# Side-chain changes in a minibinder against a Planctomycetales coiled coil domain-containing protein

The target is a coiled coil domain-containing protein from Planctomycetales.

Target sequence: MSDSNQPEQKKDMLAQLISSLKQERDEIALKIHLGKEDLKDEWEKLEARWNQLNDDYEPAKKAAAETADDVWQALKLVGDELKSGFQKIRKSL

Starting binder sequence: NDEDEAERLRRMRDAFARLKDEYRRRRRSPGAEGVRVALRIVAGSLADTSDPELAREARRVYRSL

The two are predicted to dock like this:
């Protein structure tokens, strides 16, 4: 019986992405008060997207056991977009 | 870079369209909830995109879910 199939591997990789995003979000949150108003406005948008992903990730994970690759690909696309945005914010601080 | 950002938006728009169709097809079937949640996540991510028609549609879909 297999302990390593593609859905579980994709789930593990997405979980690692979520954990990395949380860490970077926490680091930015400590410093964002030092940023200019435009940077703070951009941060508010990204943080709202992060909260949506983070709040919905566990229900999606539980519900997606038999769901097609499209679900996991979509979640990864959103995560990658957030990662790019967080990196841009951090470099501007 | 700008090409990477445009490509990510294109993929997100395509995923949004596919998830809408998939959710419609899976209504009351196993897996529908996972598609619904993924569609809500993608719609939320697109709600502030620079394409006003896409953003309006994304917000409409998000509220319906």
């Amino acid at each position: 019986m297999s302990d390593s199939n593609q859905p579980e591997q994709k789930k593990d990789m997405l979980a690692q992405l979520i954990s990395s995003l949380k860490q970077e979000r926490d680091e930015i949150a400590l410093k964002i008060h030092l940023g200019k108003e435009d940077l703070k406005d951009e941060w508010e948008k990204l943080e709202a997207r992060w909260n949506q992903l983070n709040d919905d990730y566990e229900p999606a994970k539980k519900a997606a056991a038999e769901t097609a690759d499209d679900v996991w690909q979509a979640l990864k696309l959103v995560g990658d977009e957030l990662k790019s945005g967080f990196q841009k914010i951090r470099k501007s601080l | 870079n700008d090409e990477d950002e445009a490509e990510r938006l294109r993929r997100m728009r395509d995923a949004f369209a596919r998830l809408k169709d998939e959710y419609r097809r899976r209504r009351r079937s196993p897996g529908a909830e996972g598609v619904r949640v993924a569609l809500r996540i993608v719609a939320g991510s697109l709600a502030d995109t620079s394409d006003p028609e896409l953003a309006r549609e994304a917000r409409r879909v998000y509220r319906s879910l």

All structures and effects described here are computed predictions, and none has been confirmed by experiment.

## Round 1: R26->E, G34->I, Y62->R

In comparison to the starting design, the binder carrying R26->E, G34->I and Y62->R shows a large loss of predicted affinity. The original residues only graze the target, and the variant cannot be placed reliably. Binder G34 lies beside target A63, T67 and V71, where a branched side chain may not fit. The starting design remains the current lead.

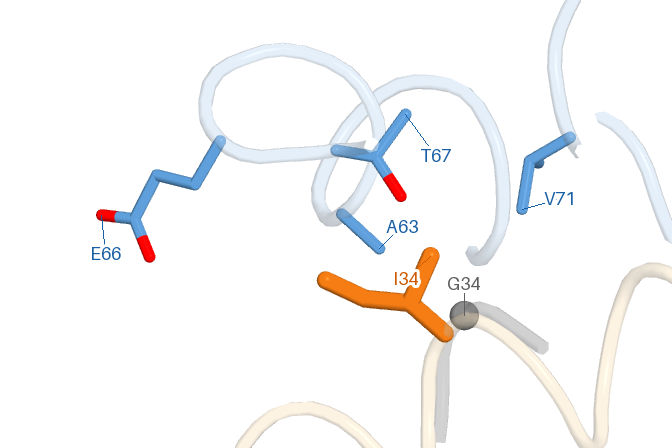
G34->I beside target A63, E66, T67 and V71, with the old side chain in gray, the new one in orange and target residues in blue. Throughout, dashed lines are the polar contacts of just the one model drawn; the discussion ignores those that don't recur across predictions.

## Round 2: A15->G, A38->W, D48->A

The binder with A15->G, A38->W and D48->A is predicted to fall far short of the current lead. Binder A38 originally rests against target V71, and the variant has no dependable bound structure. Tryptophan may be too large for that site, while glycine could destabilise the binder's first helix.

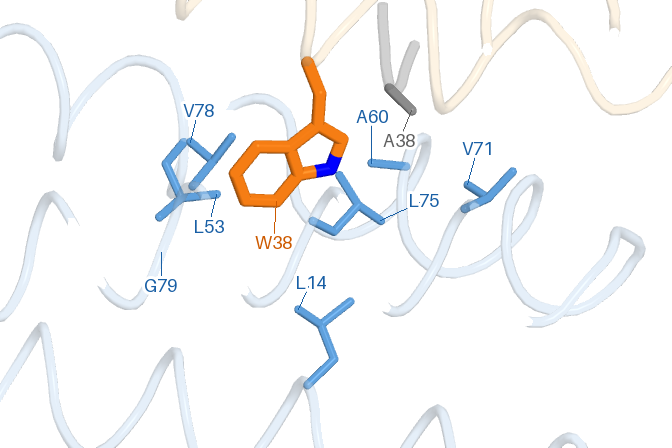
A38->W among target residues including L53, A60, V71, L75 and V78.

## Round 3: D4->E, R8->F, M12->K

The variant with D4->E, R8->F and M12->K gives a predicted gain in affinity. The longer binder E4 reaches target S84 with a hydrogen bond and K88 with a salt bridge. Binder F8 gives up arginine's salt bridge to target E81 and hydrogen bond to S84, but removes a positive charge near K88 and lies across D80, E81 and S84.

Binder K12 now pairs with target E81 and keeps methionine's contact with L77, although it sits near the like-charged R49. The substitutions appear complementary, and all three pass into the new lead.

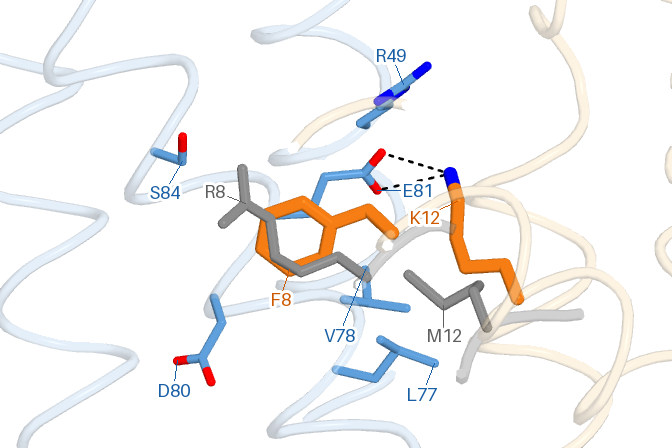
R8->F and M12->K with target R49, L77, V78, D80, E81 and S84.

## Round 4: L19->V, I41->M, V42->T, Y62->F

The predicted interface for L19->V, I41->M, V42->T and Y62->F is likely worse than that of the current lead. Binder M41 meets target L53 instead of the hydrophobic patch of A74, L75 and V78. Binder V19, T42 and F62 loosen or lose contact with target D70, A74 and Q52, respectively. Poorer packing is a plausible cause, despite some new contacts elsewhere.

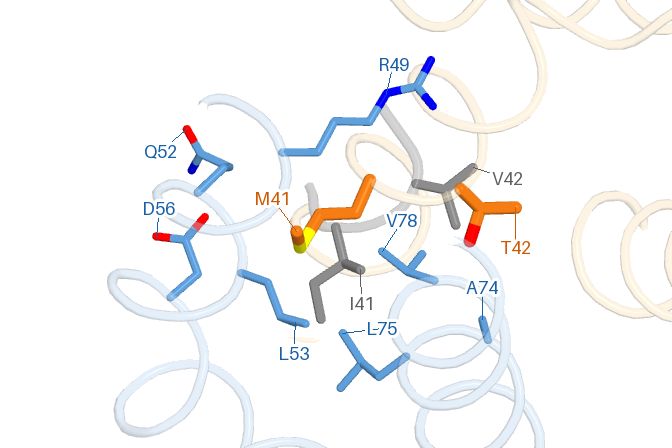
I41->M and V42->T near target L53, D56, A74, L75 and V78.

## Round 5: F8->N, R26->Y, G31->F

With F8->N, R26->Y and G31->F, interaction with the target is expected to be disfavoured relative to the current lead. Binder N8 retains only target E81, and binder E4 loses both its partners. Binder F31 adds packing against target E66 and T67, apparently too little to compensate, while Y26 makes no lasting contact.

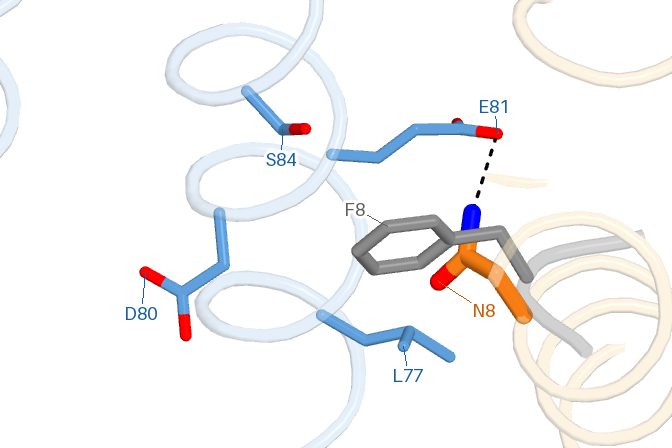
F8->N opposite target L77, D80, E81 and S84.

## Round 6: K12->R, A15->L, D48->T

Compared with the current lead, the binder carrying K12->R, A15->L and D48->T shows essentially no change in predicted affinity. Binder R12 reproduces lysine's contacts, and L15 reaches target Q73 and A74. Binder T48 meets target K45 and exchanges a salt bridge to R49 for hydrogen bonds. Gains and losses may cancel, and none of the mutations is kept.

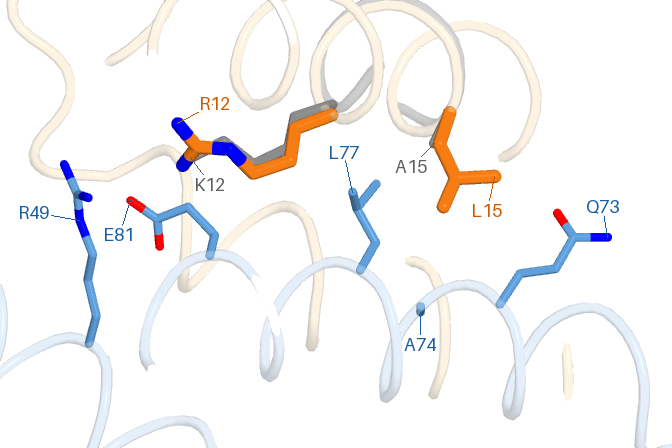
K12->R and A15->L with target R49, Q73, A74, L77 and E81.

## Round 7: A38->N, R40->Y, V42->Y

The binder with A38->N, R40->Y and V42->Y is predicted to underperform the current lead by a wide margin. In the lead, binder A38 sits against target D70 and V71, binder V42 against A74, and binder R40 pairs with D56. No trustworthy arrangement emerges for the variant, possibly because larger side chains at 38 and 42 force the surfaces apart.

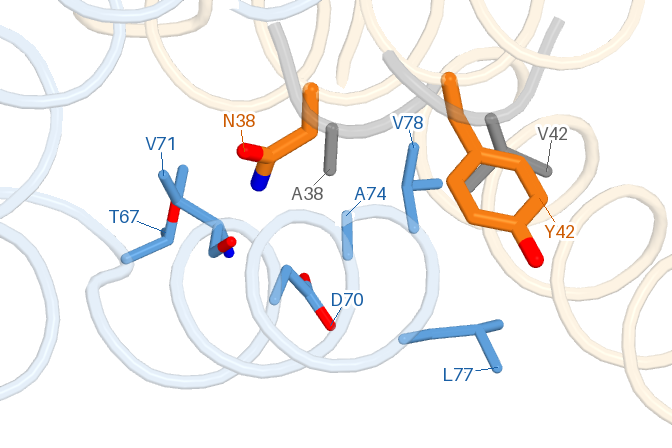
A38->N and V42->Y, laid onto the earlier design's pose, near target D70, V71, A74, L77 and V78.

## Round 8: R40->W, G44->L, D48->Y

The variant with R40->W, G44->L and D48->Y gives a large predicted loss of affinity. Its placement is uncertain, so only the old contacts are informative. The mutations remove the charges that pair with target D56 and R49 and add bulk beside Q52, and either change could be responsible.

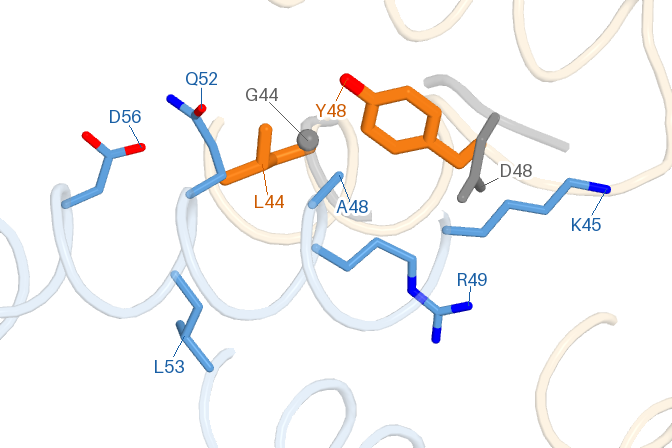
D48->Y and G44->L near target K45, R49, Q52 and D56.

## Round 9: N1->S, A15->L, V37->L

The modelled interface for N1->S, A15->L and V37->L is likely better than that of the current lead. Binder L15 again reaches target Q73 and A74, and binder L37 meets P59 where valine met A60. Binder S1 remains peripheral, while R18 and S45 gain hydrogen bonds to target Q73 and E81, respectively.

The leucines probably fill the interface more fully, although A15->L brings no net gain with its round 6 partners. This variant becomes the current lead.

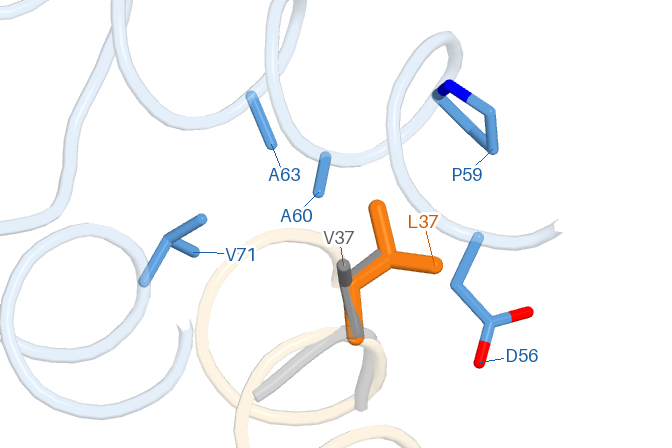
V37->L beside target D56, P59, A60, A63 and V71.

## Round 10: F8->M, L15->F, R40->M

Under F8->M, L15->F and R40->M, binding is predicted to be less favourable than in the current lead. Binder M8 covers less of the target helix, M40 loses the salt bridge to target D56, and binder E4 and S45 lose their polar contacts. Binder F15 spreads over target D70, Q73, A74 and L77, so broader contact at one position does not ensure a better design.

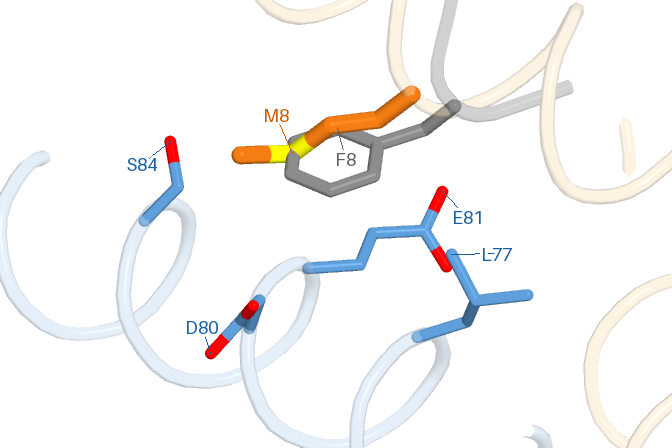
F8->M opposite target L77, D80, E81 and S84.

## Round 11: E5->Q, L15->Q, S45->E

Relative to the current lead, the binder carrying E5->Q, L15->Q and S45->E shows a steep loss of computed affinity. Neutral binder Q5 forfeits the salt bridge to target K88, and polar Q15 withdraws from target Q73 and A74. Binder E45 lies against target R49 without serine's contacts to V78 and E81, perhaps because the two glutamates repel.

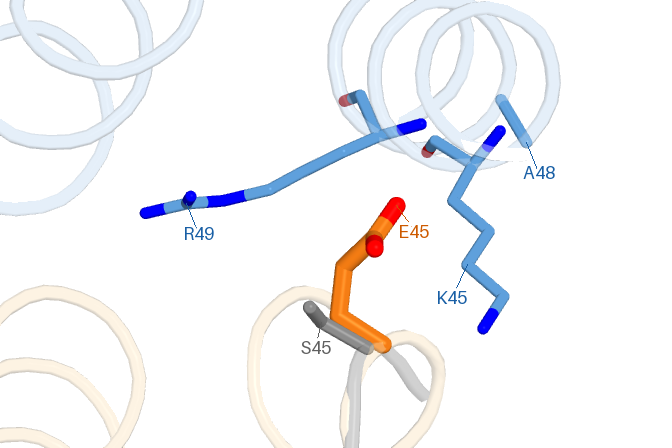
S45->E near target K45, A48 and R49, with the old binder laid onto the new pose.

## Round 12: E22->K, V35->I, D48->E

The binder with E22->K, V35->I and D48->E is predicted to outbind the current lead. Reversing the charge at binder position 22 turns a like-charge encounter with target D70 into a salt bridge, a plausible contribution. Binder I35 settles against target T67 and binder E48 against R49, although binder R40 loses its pairing with D56. All three mutations are carried forward.

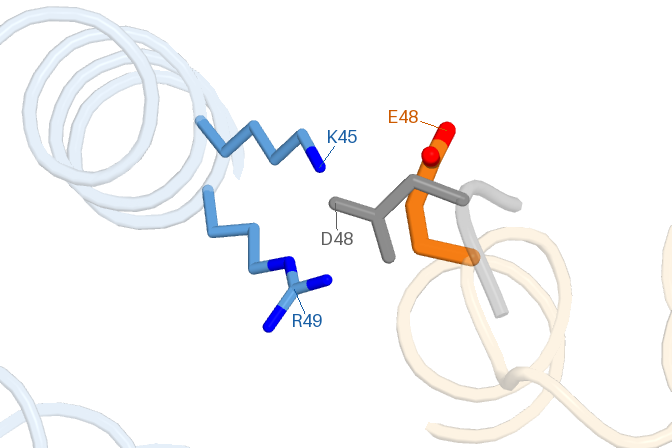
D48->E beside target K45 and R49.

## Round 13: R11->E, D21->S, A47->E, Y62->R

The variant with R11->E, D21->S, A47->E and Y62->R gives a predicted affinity gain and becomes the current lead. The contacts do not explain this: binder E11 touches target L77 as arginine did, and the other new residues have no stable partners on the target. Y62->R is tolerated here, which suggests that it is not the main liability in round 1.

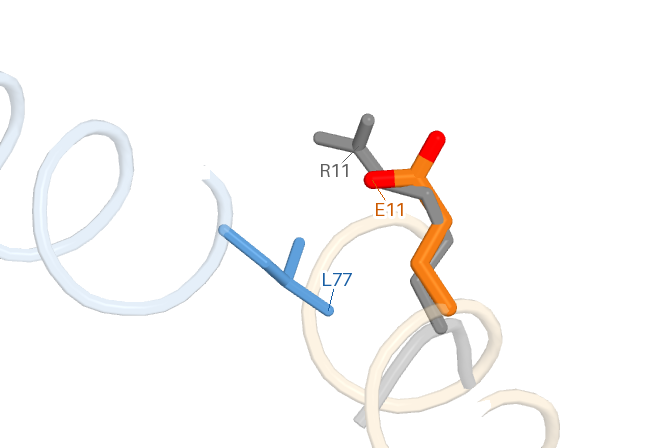
R11->E beside target L77.

## Round 14: L15->A, L37->V, S45->A

The computed interface for L15->A, L37->V and S45->A is likely worse than that of the current lead. Binder A15 only brushes target L77, and binder V37 keeps V71 but relinquishes D56, P59 and A60. Binder A45 lacks the hydroxyl that bonds to target E81. The result supports the value of the two leucines without separating it from that of the serine.

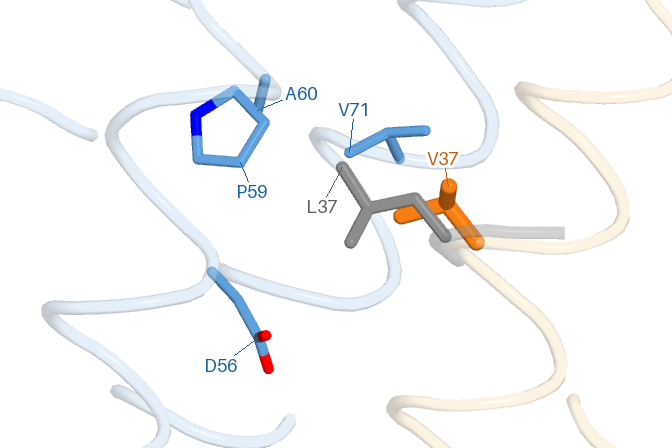
L37->V with target D56, P59, A60 and V71.

## Round 15: F8->D, L15->F, G31->A

With F8->D, L15->F and G31->A, the modelled interaction is disfavoured relative to the current lead. Binder D8 disengages, plausibly repelled by target D80 and E81, and binder E4 and E5 both lose target K88. Binder F15 trades target L77 for D70, while binder A31 touches target E66 in place of glycine's backbone hydrogen bond to T67.

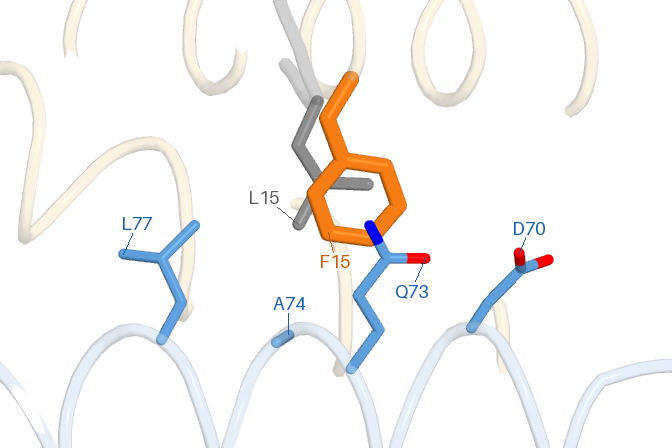
L15->F opposite target D70, Q73, A74 and L77.

## Round 16: F8->Y, L19->Q, I35->E

In comparison to the current lead, the binder carrying F8->Y, L19->Q and I35->E shows a large loss of predicted affinity. Binder Y8 still lies on the target helix and hydrogen-bonds to the D80 backbone, and binder Q19 keeps contact with target D70. Binder E35, however, leaves target T67 and brings a negative charge close to D70. Repulsion there is a reasonable suspect, though it is not tested alone.

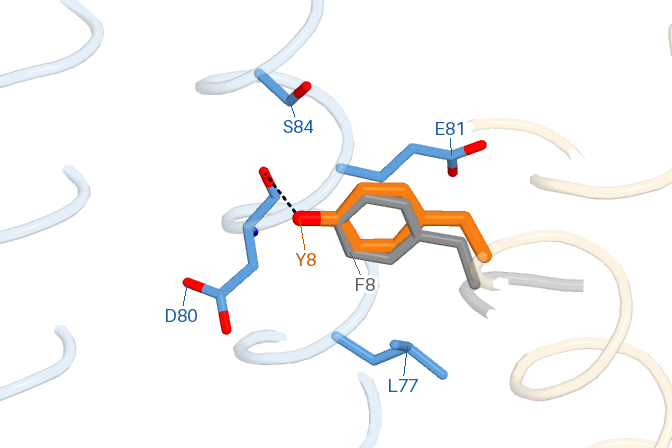
F8->Y opposite target L77, D80, E81 and S84.

## Round 17: S1->Y, F8->V, A38->L

The binder with S1->Y, F8->V and A38->L is expected to bind far less well than the current lead. Binder V8 loses the ring's packing, and Y1 finds no steady partner. Binder L38 still meets target D70 and V71, but the whole binder shifts, and its E4 and K22 lose contacts. Leucine may act as a wedge where alanine allows close approach.

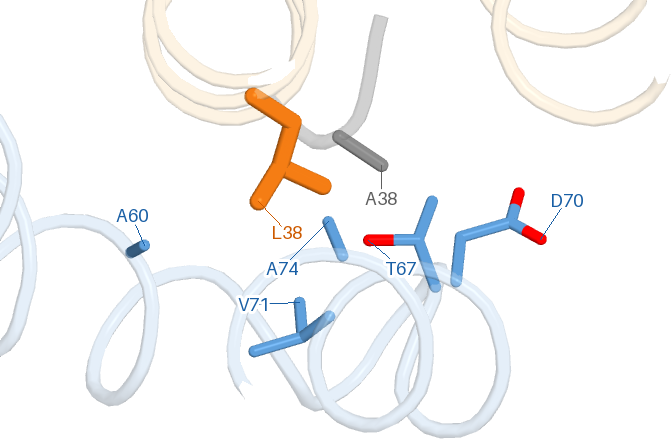
A38->L among target A60, T67, D70, V71 and A74.

## Round 18: L37->A, A38->V, E48->K

The variant with L37->A, A38->V and E48->K gives a large predicted loss of affinity against the current lead. Binder A37 loses target V71, while binder V38 leaves target D70 and reaches A60 and L75. Binder K48 cannot replace glutamate's salt bridge to target R49, and binder G31 and I35 release target T67. Both charge reversal and altered seating of the second helix may contribute.

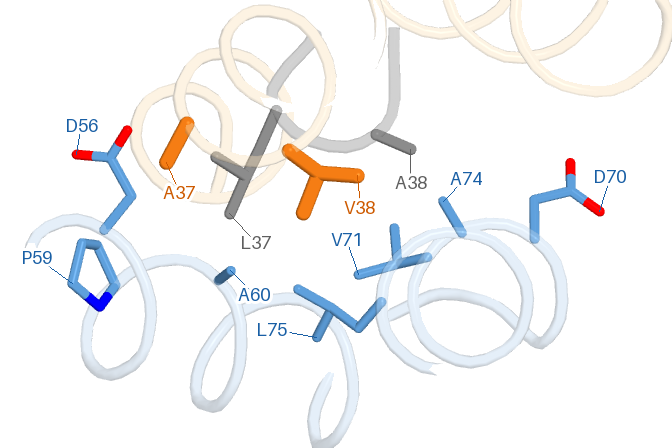
L37->A and A38->V near target D56, P59, A60, D70, V71 and L75.

## The final design

The best design is the lead from round 13, which combines the mutations of rounds 3, 9, 12 and 13. Its interface is confidently modelled, and it is predicted to bind far better than the starting design.

Final binder sequence: SDEEEAEFLREKRDLFARLKSKYRRRRRSPGAEGIRLALRIVAGSLEETSDPELAREARRVRRSL

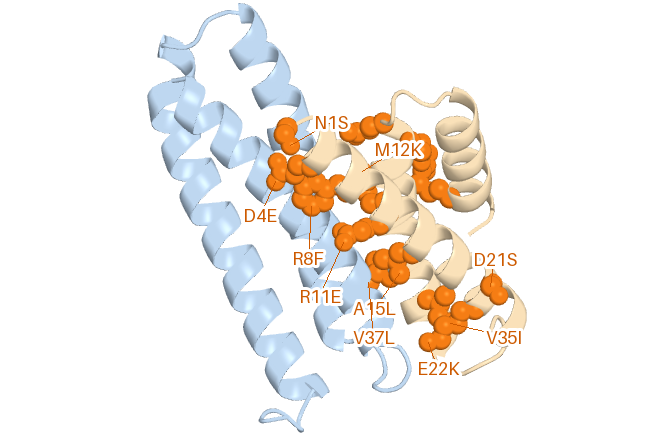
The final complex, with the target in pale blue, the binder in pale orange and side chains that differ from the start as orange spheres.

## What the target asks of a binder

Because mutations always occur in groups, individual preferences are inferences. On the binder's first helix, the predictions favour phenylalanine at 8 over target D80, E81 and S84, leucine at 15 against Q73, A74 and L77, and leucine at 19 against D70. On the second helix, they favour aliphatic packing: binder I35 on target T67, L37 on the patch around P59 and A60, and I41 and V42 on the surface formed by A74, L75 and V78.

Complementary charges surround this packing. The favoured binder has acidic residues at 4 and 5 for target K88 and at 48 for R49, basic residues at 12 for E81 and at 22 for D70, and serine at 45 to hydrogen-bond with E81.

The predictions argue against enlarging binder A38, since every variant that does so fares far worse, and more tentatively against bulk at G34 and G44. They also disfavour acidic residues at binder positions 8, 35 and 45, which lie near target carboxylates, and a positive charge at 48.